Q: The target is Cytoplasmic protein from Brucella oryzae, possibly one domain of it, and the binder is a 93-residue minibinder. Structures and binding outcomes alike are computed here, not measured.
Target sequence: MRVETMILYSYSHCNEPLETRWVEDGIPDFFYTNEEAARQAILSLREEVGEAEWTPMRIERIEIEPMTDENVLILLNDGIAAILTAYEIVETVS
Starting binder sequence: NEKEEFRKKKLFYAMAHLIIMINKMESLSEEQKEKMKEFVRKLYKALAIDDKKERRKKGKEVAKEALKEYPDLRMVVLAIALPFGFSLEELNQ

Here is the predicted structure of the unmutated complex.
Amino acid sequence: MRVETMILYSYSHCNEPLETRWVEDGIPDFFYTNEEAARQAILSLREEVGEAEWTPMRIERIEIEPMTDENVLILLNDGIAAILTAYEIVETVS
Amino acid sequence: NEKEEFRKKKLFYAMAHLIIMINKMESLSEEQKEKMKEFVRKLYKALAIDDKKERRKKGKEVAKEALKEYPDLRMVVLAIALPFGFSLEELNQ
């Protein structure tokens, strides 16, 4: 029986270079199970930081390896980039 | 430098996310929420330091002080601090 890949959503600043997007920098990322949840998180951030500090954000759809025991260990030890199988920017929020 | 200013922007937004999450924690009193938000702000100031060695040293100090000052909020302090790359072992020293 084959276990399916997992789809998660995240966000990042529109001007963040993609080639270093998942390079570890000591700052956590936050993940959501659906696009609407990620959008609502961005909107909450906009309200919290205020218009003057706001910069455009993008919603990211990512696919990761199935949550087998091996892949869970890889995730915990090496980070999400090690099991990331697909990446797509699906929306920008200005 | 441009790379460090971008890192600080990412850090600021991560801290804003934590402020939002603290405000949503129904298990905390309003006083406890204000104390945890103050901890987040102190952690931000420490982690915004440009020098990598100094920022890690100061961040560790801030987290250890919070664990000492808020023993009743230990799990919240850890949930805030550990994602930034601190280990339980180094915070217990």
């Amino acid at each position: 029986m084959r276990v399916e890949t997992m789809i998660l959503y995240s966000y990042s600043h529109c001007n963040e270079p993609l080639e270093t997007r998942w390079v570890e920098d000591g700052i956590p990322d936050f993940f959501y199970t659906n696009e609407e949840a990620a959008r609502q998180a961005i909107l909450s951030l906009r309200e919290e930081v205020g218009e003057a500090e706001w910069t455009p954000m993008r919603i990211e759809r990512i696919e990761i390896e199935p949550m087998t025991d091996e892949n869970v260990l890889i995730l915990l030890n090496d980070g999400i980039a090690a099991i990331l199988t697909a990446y797509e920017i699906v929306e920008t929020v200005s | 430098n441009e790379k460090e200013e971008f890192r600080k922007k990412k850090l600021f937004y991560a801290m804003a996310h934590l402020i939002i999450m603290i405000n949503k924690m129904e298990s905390l009193s309003e006083e406890q929420k204000e104390k945890m938000k103050e901890f987040v702000r102190k952690l931000y100031k420490a982690l915004a330091i440009d020098d990598k060695k100094e920022r890690r040293k100061k961040g560790k100090e801030v987290a250890k002080e919070a664990l000492k000052e808020y023993p009743d909020l230990r799990m919240v302090v850890l949930a805030i601090a550990l994602p930034f790359g601190f280990s339980l072992e180094e915070l217990n020293q």
The first mutation is Y13H, in helix 1 of the binder. An aromatic ring stays, but a smaller and more polar one. What happens?

A: Y13H is predicted to bind more weakly than the starting design, which remains the current lead. Y13 packs on the target's H13, V49, W54 and M57, and its side chain hydrogen-bonds to the backbone of E53 and T55. H13 on the binder keeps the packing on H13, W54 and M57 but loses V49 and both hydrogen bonds. The likely problem is a polar ring in a largely greasy pocket.

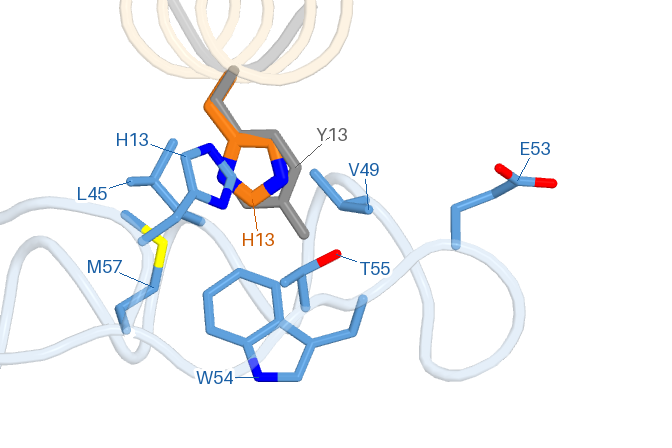
Close-up of Y13H with target residues H13, L45, V49, E53, W54, T55 and M57; the old side chain is gray, the new one orange and the target blue. These views use one predicted model apiece and draw its polar contacts as dashes; only those that persist from model to model count as bonds in the text.

Q: Now helix 4, near the binder's C-terminus. F84L swaps an aromatic side chain for an aliphatic one. Does that matter?

A: It does: F84L is a poorer predicted binder, and the current lead stays. F84 packs on the target's P28, and L84 still does. Around it, the binder's A14 gains contact with P28 while its neighbor P83 loses it. Since the direct contact survives, the drop may reflect the lost aromatic ring, whose flat face suits a proline well.

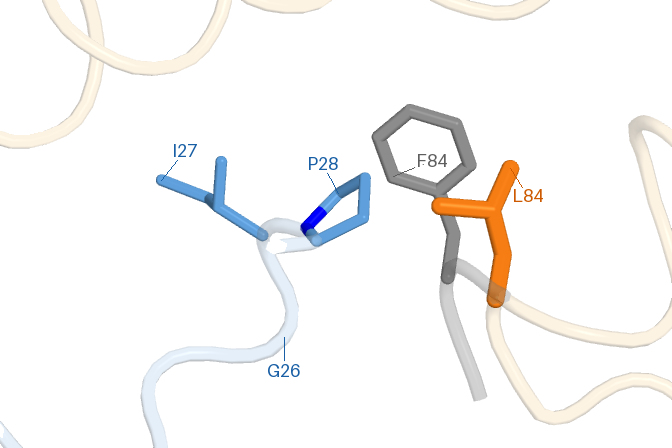
Close-up of F84L with target residues G26, I27 and P28.

Q: Back in helix 1, H17F replaces a polar ring with a greasy one. Is that a good trade?

A: Computed binding goes down sharply with H17F, so the current lead is kept. H17 packs on the target's F30 and hydrogen-bonds to its Y11. F17 keeps the packing on F30, but it has no polar group to bond with Y11. That unmet partner is the probable cause.

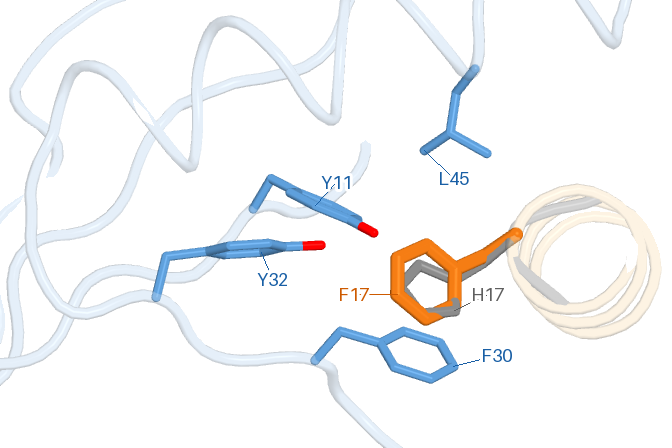
Close-up of H17F with target residues Y11, F30, Y32 and L45.

Q: K10A, also in helix 1, cuts a long, positively charged side chain back to a methyl group. How does it fare?

A: K10A is predicted to bind much more weakly, and the current lead is unchanged. K10 packs on the target's E16 and I27 and forms salt bridges with E16 and D25. With A10 the model can't place the complex reliably, so there are no new contacts to read. Alanine has neither the reach nor the charge to answer two acids, which probably explains the fall.

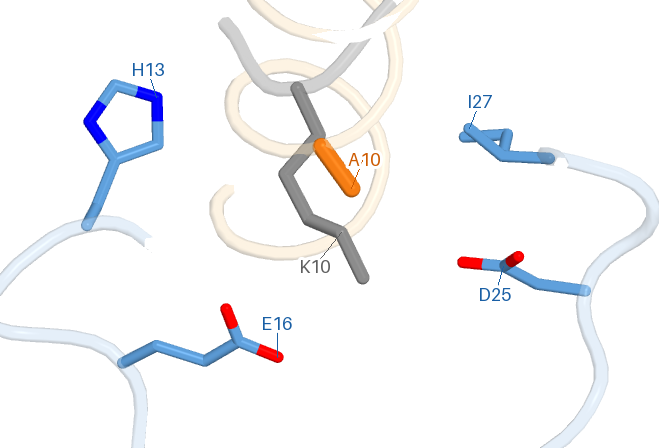
Close-up of K10A with target residues H13, E16, D25 and I27.

Q: Then K10L, at the same position, separates the two: it restores much of the bulk but not the charge. Is bulk enough?

A: Apparently not. K10L is also predicted to weaken binding by a large margin, so K10 stays in the current lead. Again no dependable placement emerges, and the salt bridges to the target's E16 and D25 have no replacement. With A10 and L10 both failing in the predictions, the positive charge looks like the part that counts.

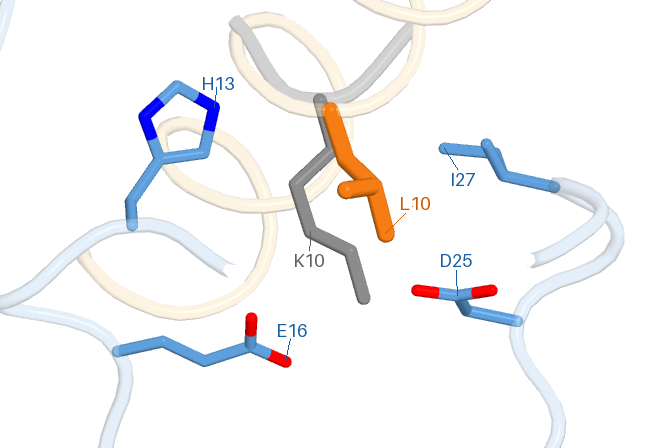
Close-up of K10L, laid onto the earlier design's pose, with target residues H13, E16, D25 and I27.

Q: Return to position 84 in helix 4. F84E puts a negative charge where the phenylalanine was. What do the predictions say?

A: F84E is a far poorer predicted binder, and the current lead keeps F84. F84's contact is with the target's P28, a nonpolar partner. Once glutamate is there, the modelled complex has no trustworthy arrangement. A charged group gains nothing from a proline and pays to leave water, a fair reason for E84 to fall further than L84 did.

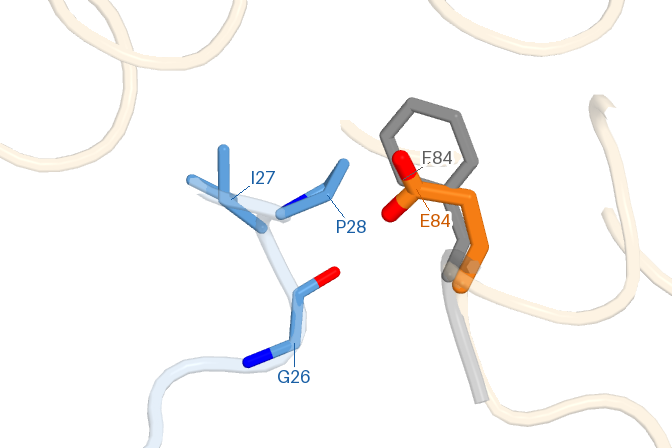
Close-up of F84E, laid onto the earlier design's pose, with target residues G26, I27 and P28.

Q: K9G, in helix 1, removes a whole side chain. Does K9 do enough to be missed?

A: Yes, K9G is predicted to bind more weakly than the current lead, which stands. K9 lies against the target's H13, and G9 makes only a marginal contact there. The missing side chain probably accounts for the loss, though glycine also tends to loosen a helix.

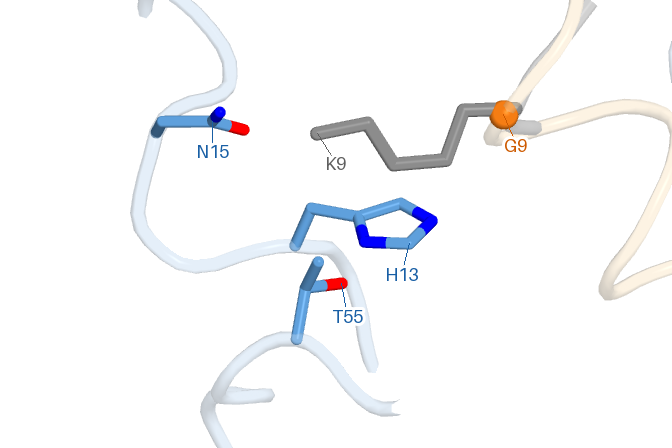
Close-up of K9G with target residues H13, N15 and T55.

Q: Position 13 again, this time Y13V: smaller, nonpolar and not aromatic. Better or worse than tyrosine?

A: Neither: computed binding stays about level, and the current lead keeps Y13. That is surprising, because V13 gives up the packing on the target's H13, V49, W54 and M57 and both backbone hydrogen bonds, and touches only L45. The contacts alone don't explain the tie. One reading is that the tyrosine's hydroxyl earns little here, so a nonpolar side chain can make up for lost contacts.

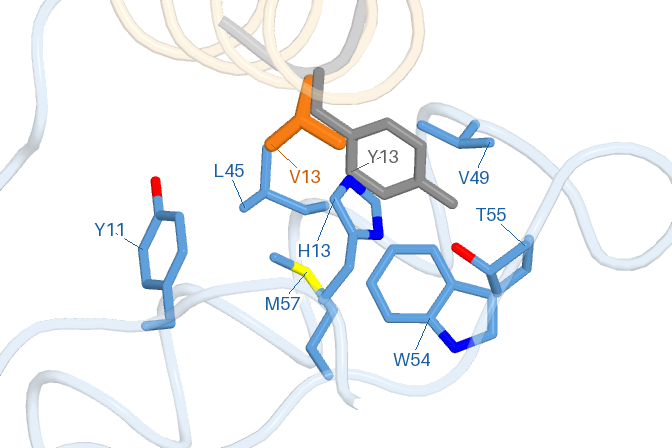
Close-up of Y13V with target residues Y11, H13, L45, V49, W54, T55 and M57.

Q: In helix 4, P83H trades a compact proline for a larger, polar ring. Does the extra reach pay?

A: P83H is predicted to weaken binding, so the current lead holds. P83 packs on the target's P28; H83 does too, and adds F30. More contact with a poorer outcome suggests that a polar ring is a weak match for this nonpolar patch.

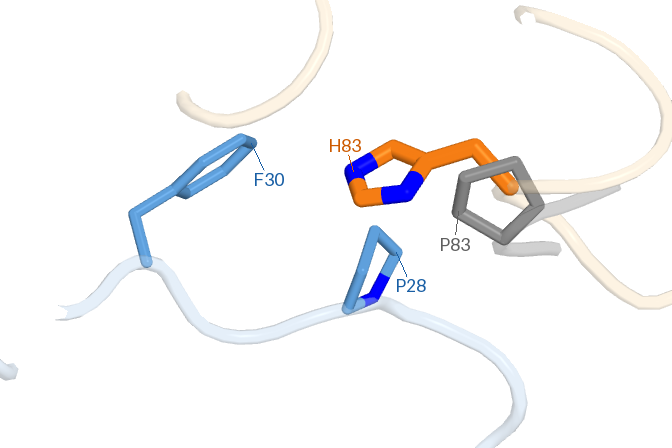
Close-up of P83H with target residues P28 and F30.

Q: A16G, in helix 1, removes just one methyl group. Can so small a mutation register?

A: It registers strongly: A16G is predicted to bind far more weakly, and the current lead remains. A16 only grazes the target's L45, E48 and V49, and G16 still grazes L45 and E48. The binder's H17 even gains a hydrogen bond to the target's Y32. Contacts therefore don't account for the drop. Glycine's flexibility, which tends to destabilize helices, is a plausible cause.

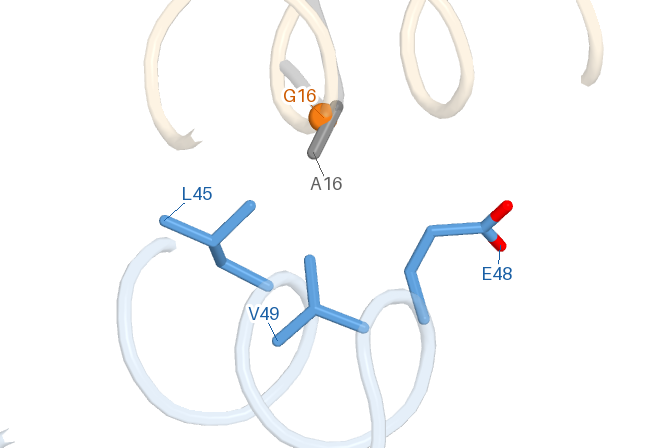
Close-up of A16G with target residues L45, E48 and V49.

Q: F84V offers position 84 another aliphatic side chain, shorter than leucine. Where does it land?

A: Below the current lead, which is retained: F84V is a poorer predicted binder. V84 still packs on the target's P28. Elsewhere in the binder, A14 picks up P28 and L18 picks up F30, while P83 lets go of P28. As with L84, added contacts nearby don't compensate, which fits a preference for the aromatic ring.

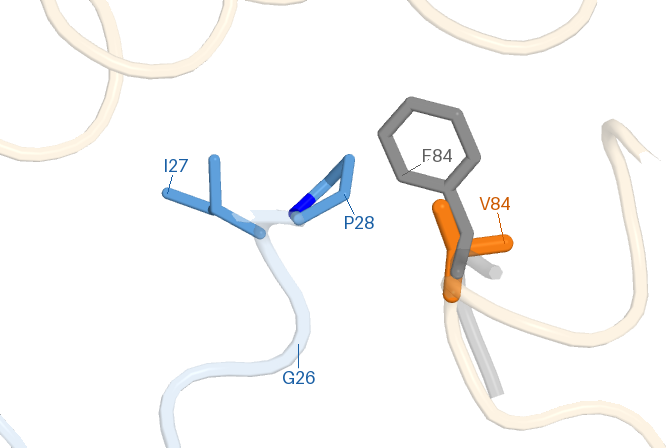
Close-up of F84V with target residues G26, I27 and P28.

Q: A14I, in helix 1, adds bulk to a small side chain. Does filling more space help?

A: Not in the predictions: binding is expected to be weaker, and the current lead keeps A14. A14 lightly brushes the target's I27 and F30. I14 packs properly on both, and the binder's M21 gains F30 as well. The contacts point the other way from the outcome, so they don't explain it; crowding from the larger side chain is possible but not shown.

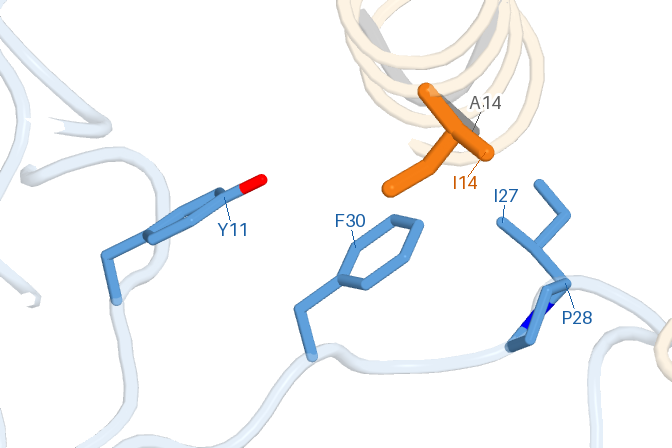
Close-up of A14I with target residues Y11, I27, P28 and F30.

Q: Y13F is the most conservative mutation at position 13, removing only the hydroxyl. What does that do?

A: Y13F is predicted to bind more tightly, and it becomes the current lead. F13 keeps all of Y13's packing, on the target's H13, V49, W54 and M57, and gives up the hydrogen bonds to the backbone of E53 and T55. Nearby, the binder's F12 now also packs on E53. A likely reason is that phenylalanine keeps the aromatic contact without the cost of burying a hydroxyl. That also fits the polar H13 doing worse and the nonpolar V13 holding level.

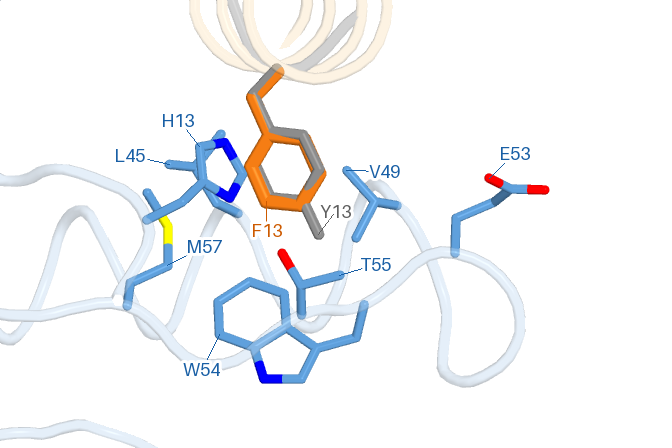
Close-up of Y13F with target residues H13, L45, V49, E53, W54, T55 and M57.

Q: With F13 in place, K9L replaces a charged side chain with a nonpolar one of similar bulk. How does it compare?

A: Computed binding is about the same, so the current lead is left as it is, with K9. In this lead, K9 packs on the target's H13 and T55, forms a salt bridge with E53 and hydrogen-bonds to E53's backbone. L9 keeps the packing and loses the polar links. Together with the weaker G9, this suggests that a side chain with some bulk matters more here than its charge.

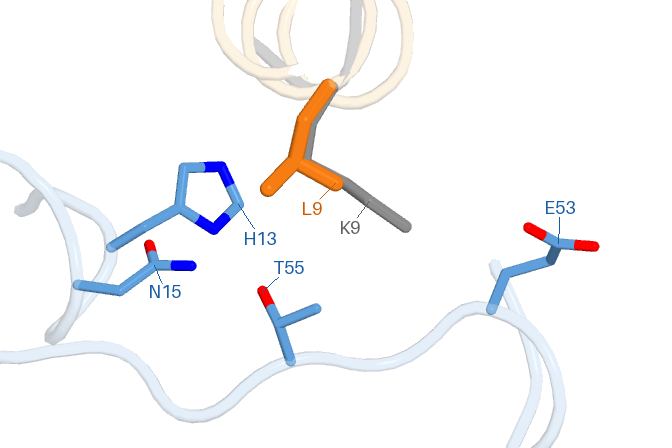
Close-up of K9L with target residues H13, N15, E53 and T55.

Q: F6L, at the start of helix 1, swaps an aromatic side chain for a smaller aliphatic one. Is the ring needed?

A: It seems not: F6L is a better predicted binder and takes over as the current lead, now carrying both Y13F and F6L. F6 packs on the target's H13, N15 and E16, whereas L6 keeps only E16. Fewer contacts don't explain a gain. One other change might: the binder's K10 no longer sits close to the target's R21, which would ease a repulsion between like charges.

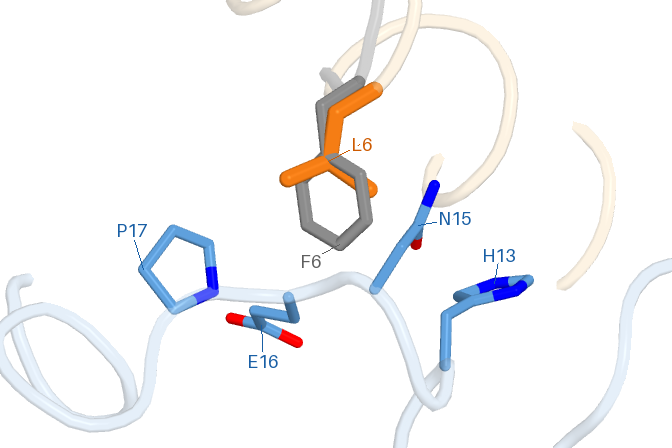
Close-up of F6L with target residues H13, N15, E16 and P17.

Q: H17P puts a proline in the middle of helix 1. What follows?

A: H17P is predicted to bind much more weakly, and the current lead stands. H17 is still hydrogen-bonded to the target's Y11 and packed on F30, but with P17 the model settles on no reliable complex. Proline can't supply that hydrogen bond, and it commonly disrupts a helix, so either could be responsible.

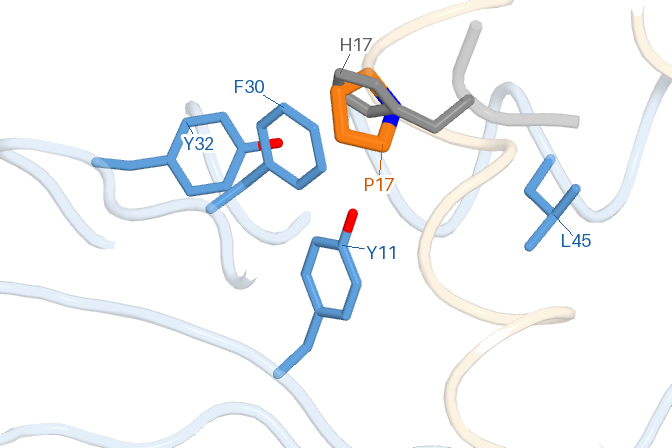
Close-up of H17P with target residues Y11, F30, Y32 and L45.

Q: K10D reverses the charge at position 10. Can an acid find another role there?

A: It finds one, but K10D is still predicted to weaken binding greatly, and the current lead is kept. K10 packs on the target's E16 and I27, with salt bridges to E16 and D25. D10 packs on I27 and hydrogen-bonds to H13, yet sits near E16 with the same charge. The binder's L6 also loses E16, and K9 loses its salt bridge and hydrogen bond to E53. Repulsion between acids is the natural explanation.

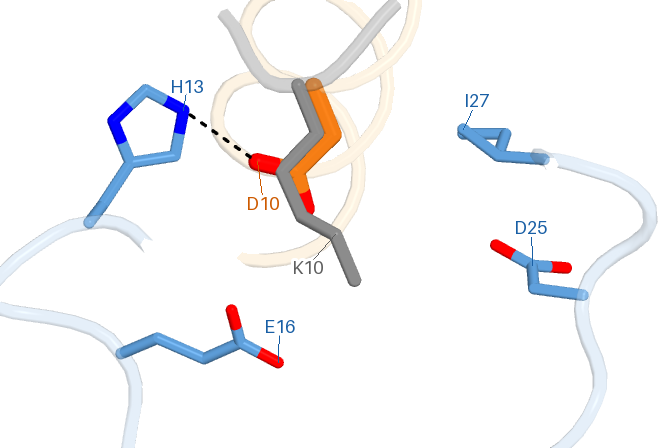
Close-up of K10D with target residues H13, E16, D25 and I27.

Q: Which design comes out on top, then?

A: The one carrying Y13F and F6L, which is predicted to bind much more tightly than the starting design.
Final binder sequence: NEKEELRKKKLFFAMAHLIIMINKMESLSEEQKEKMKEFVRKLYKALAIDDKKERRKKGKEVAKEALKEYPDLRMVVLAIALPFGFSLEELNQ

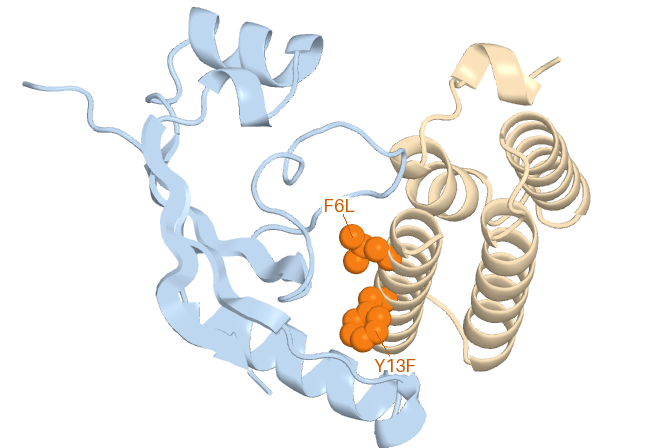
The whole final complex, with the target pale blue, the binder pale orange and the side chains that differ from the start shown as orange spheres.

Q: What does this target want from a binder?

A: The predictions favor one helix doing most of the work, with helix 4 adding a nonpolar contact. At position 10 they favor lysine, facing the target's E16 and D25; alanine, leucine and aspartate all fall far behind. At 17 they favor histidine, which can both bond to Y11 and pack on F30.

Position 13 calls for a nonpolar side chain, best of all phenylalanine, against H13, V49, W54 and M57. Position 9 needs some bulk, and lysine and leucine serve about equally. Leucine is preferred over phenylalanine at 6, though the reason is unsure. Against P28, phenylalanine at 84 and proline at 83 do better than any replacement tried.

What to avoid is an acid at 10 or 84, a polar ring at 13 or 83, and glycine or proline within helix 1 where they were tried. Alanine is favored at 14 and 16, even though its contacts there are slight. That is a useful caution: in these predictions, more contacts don't always mean tighter binding.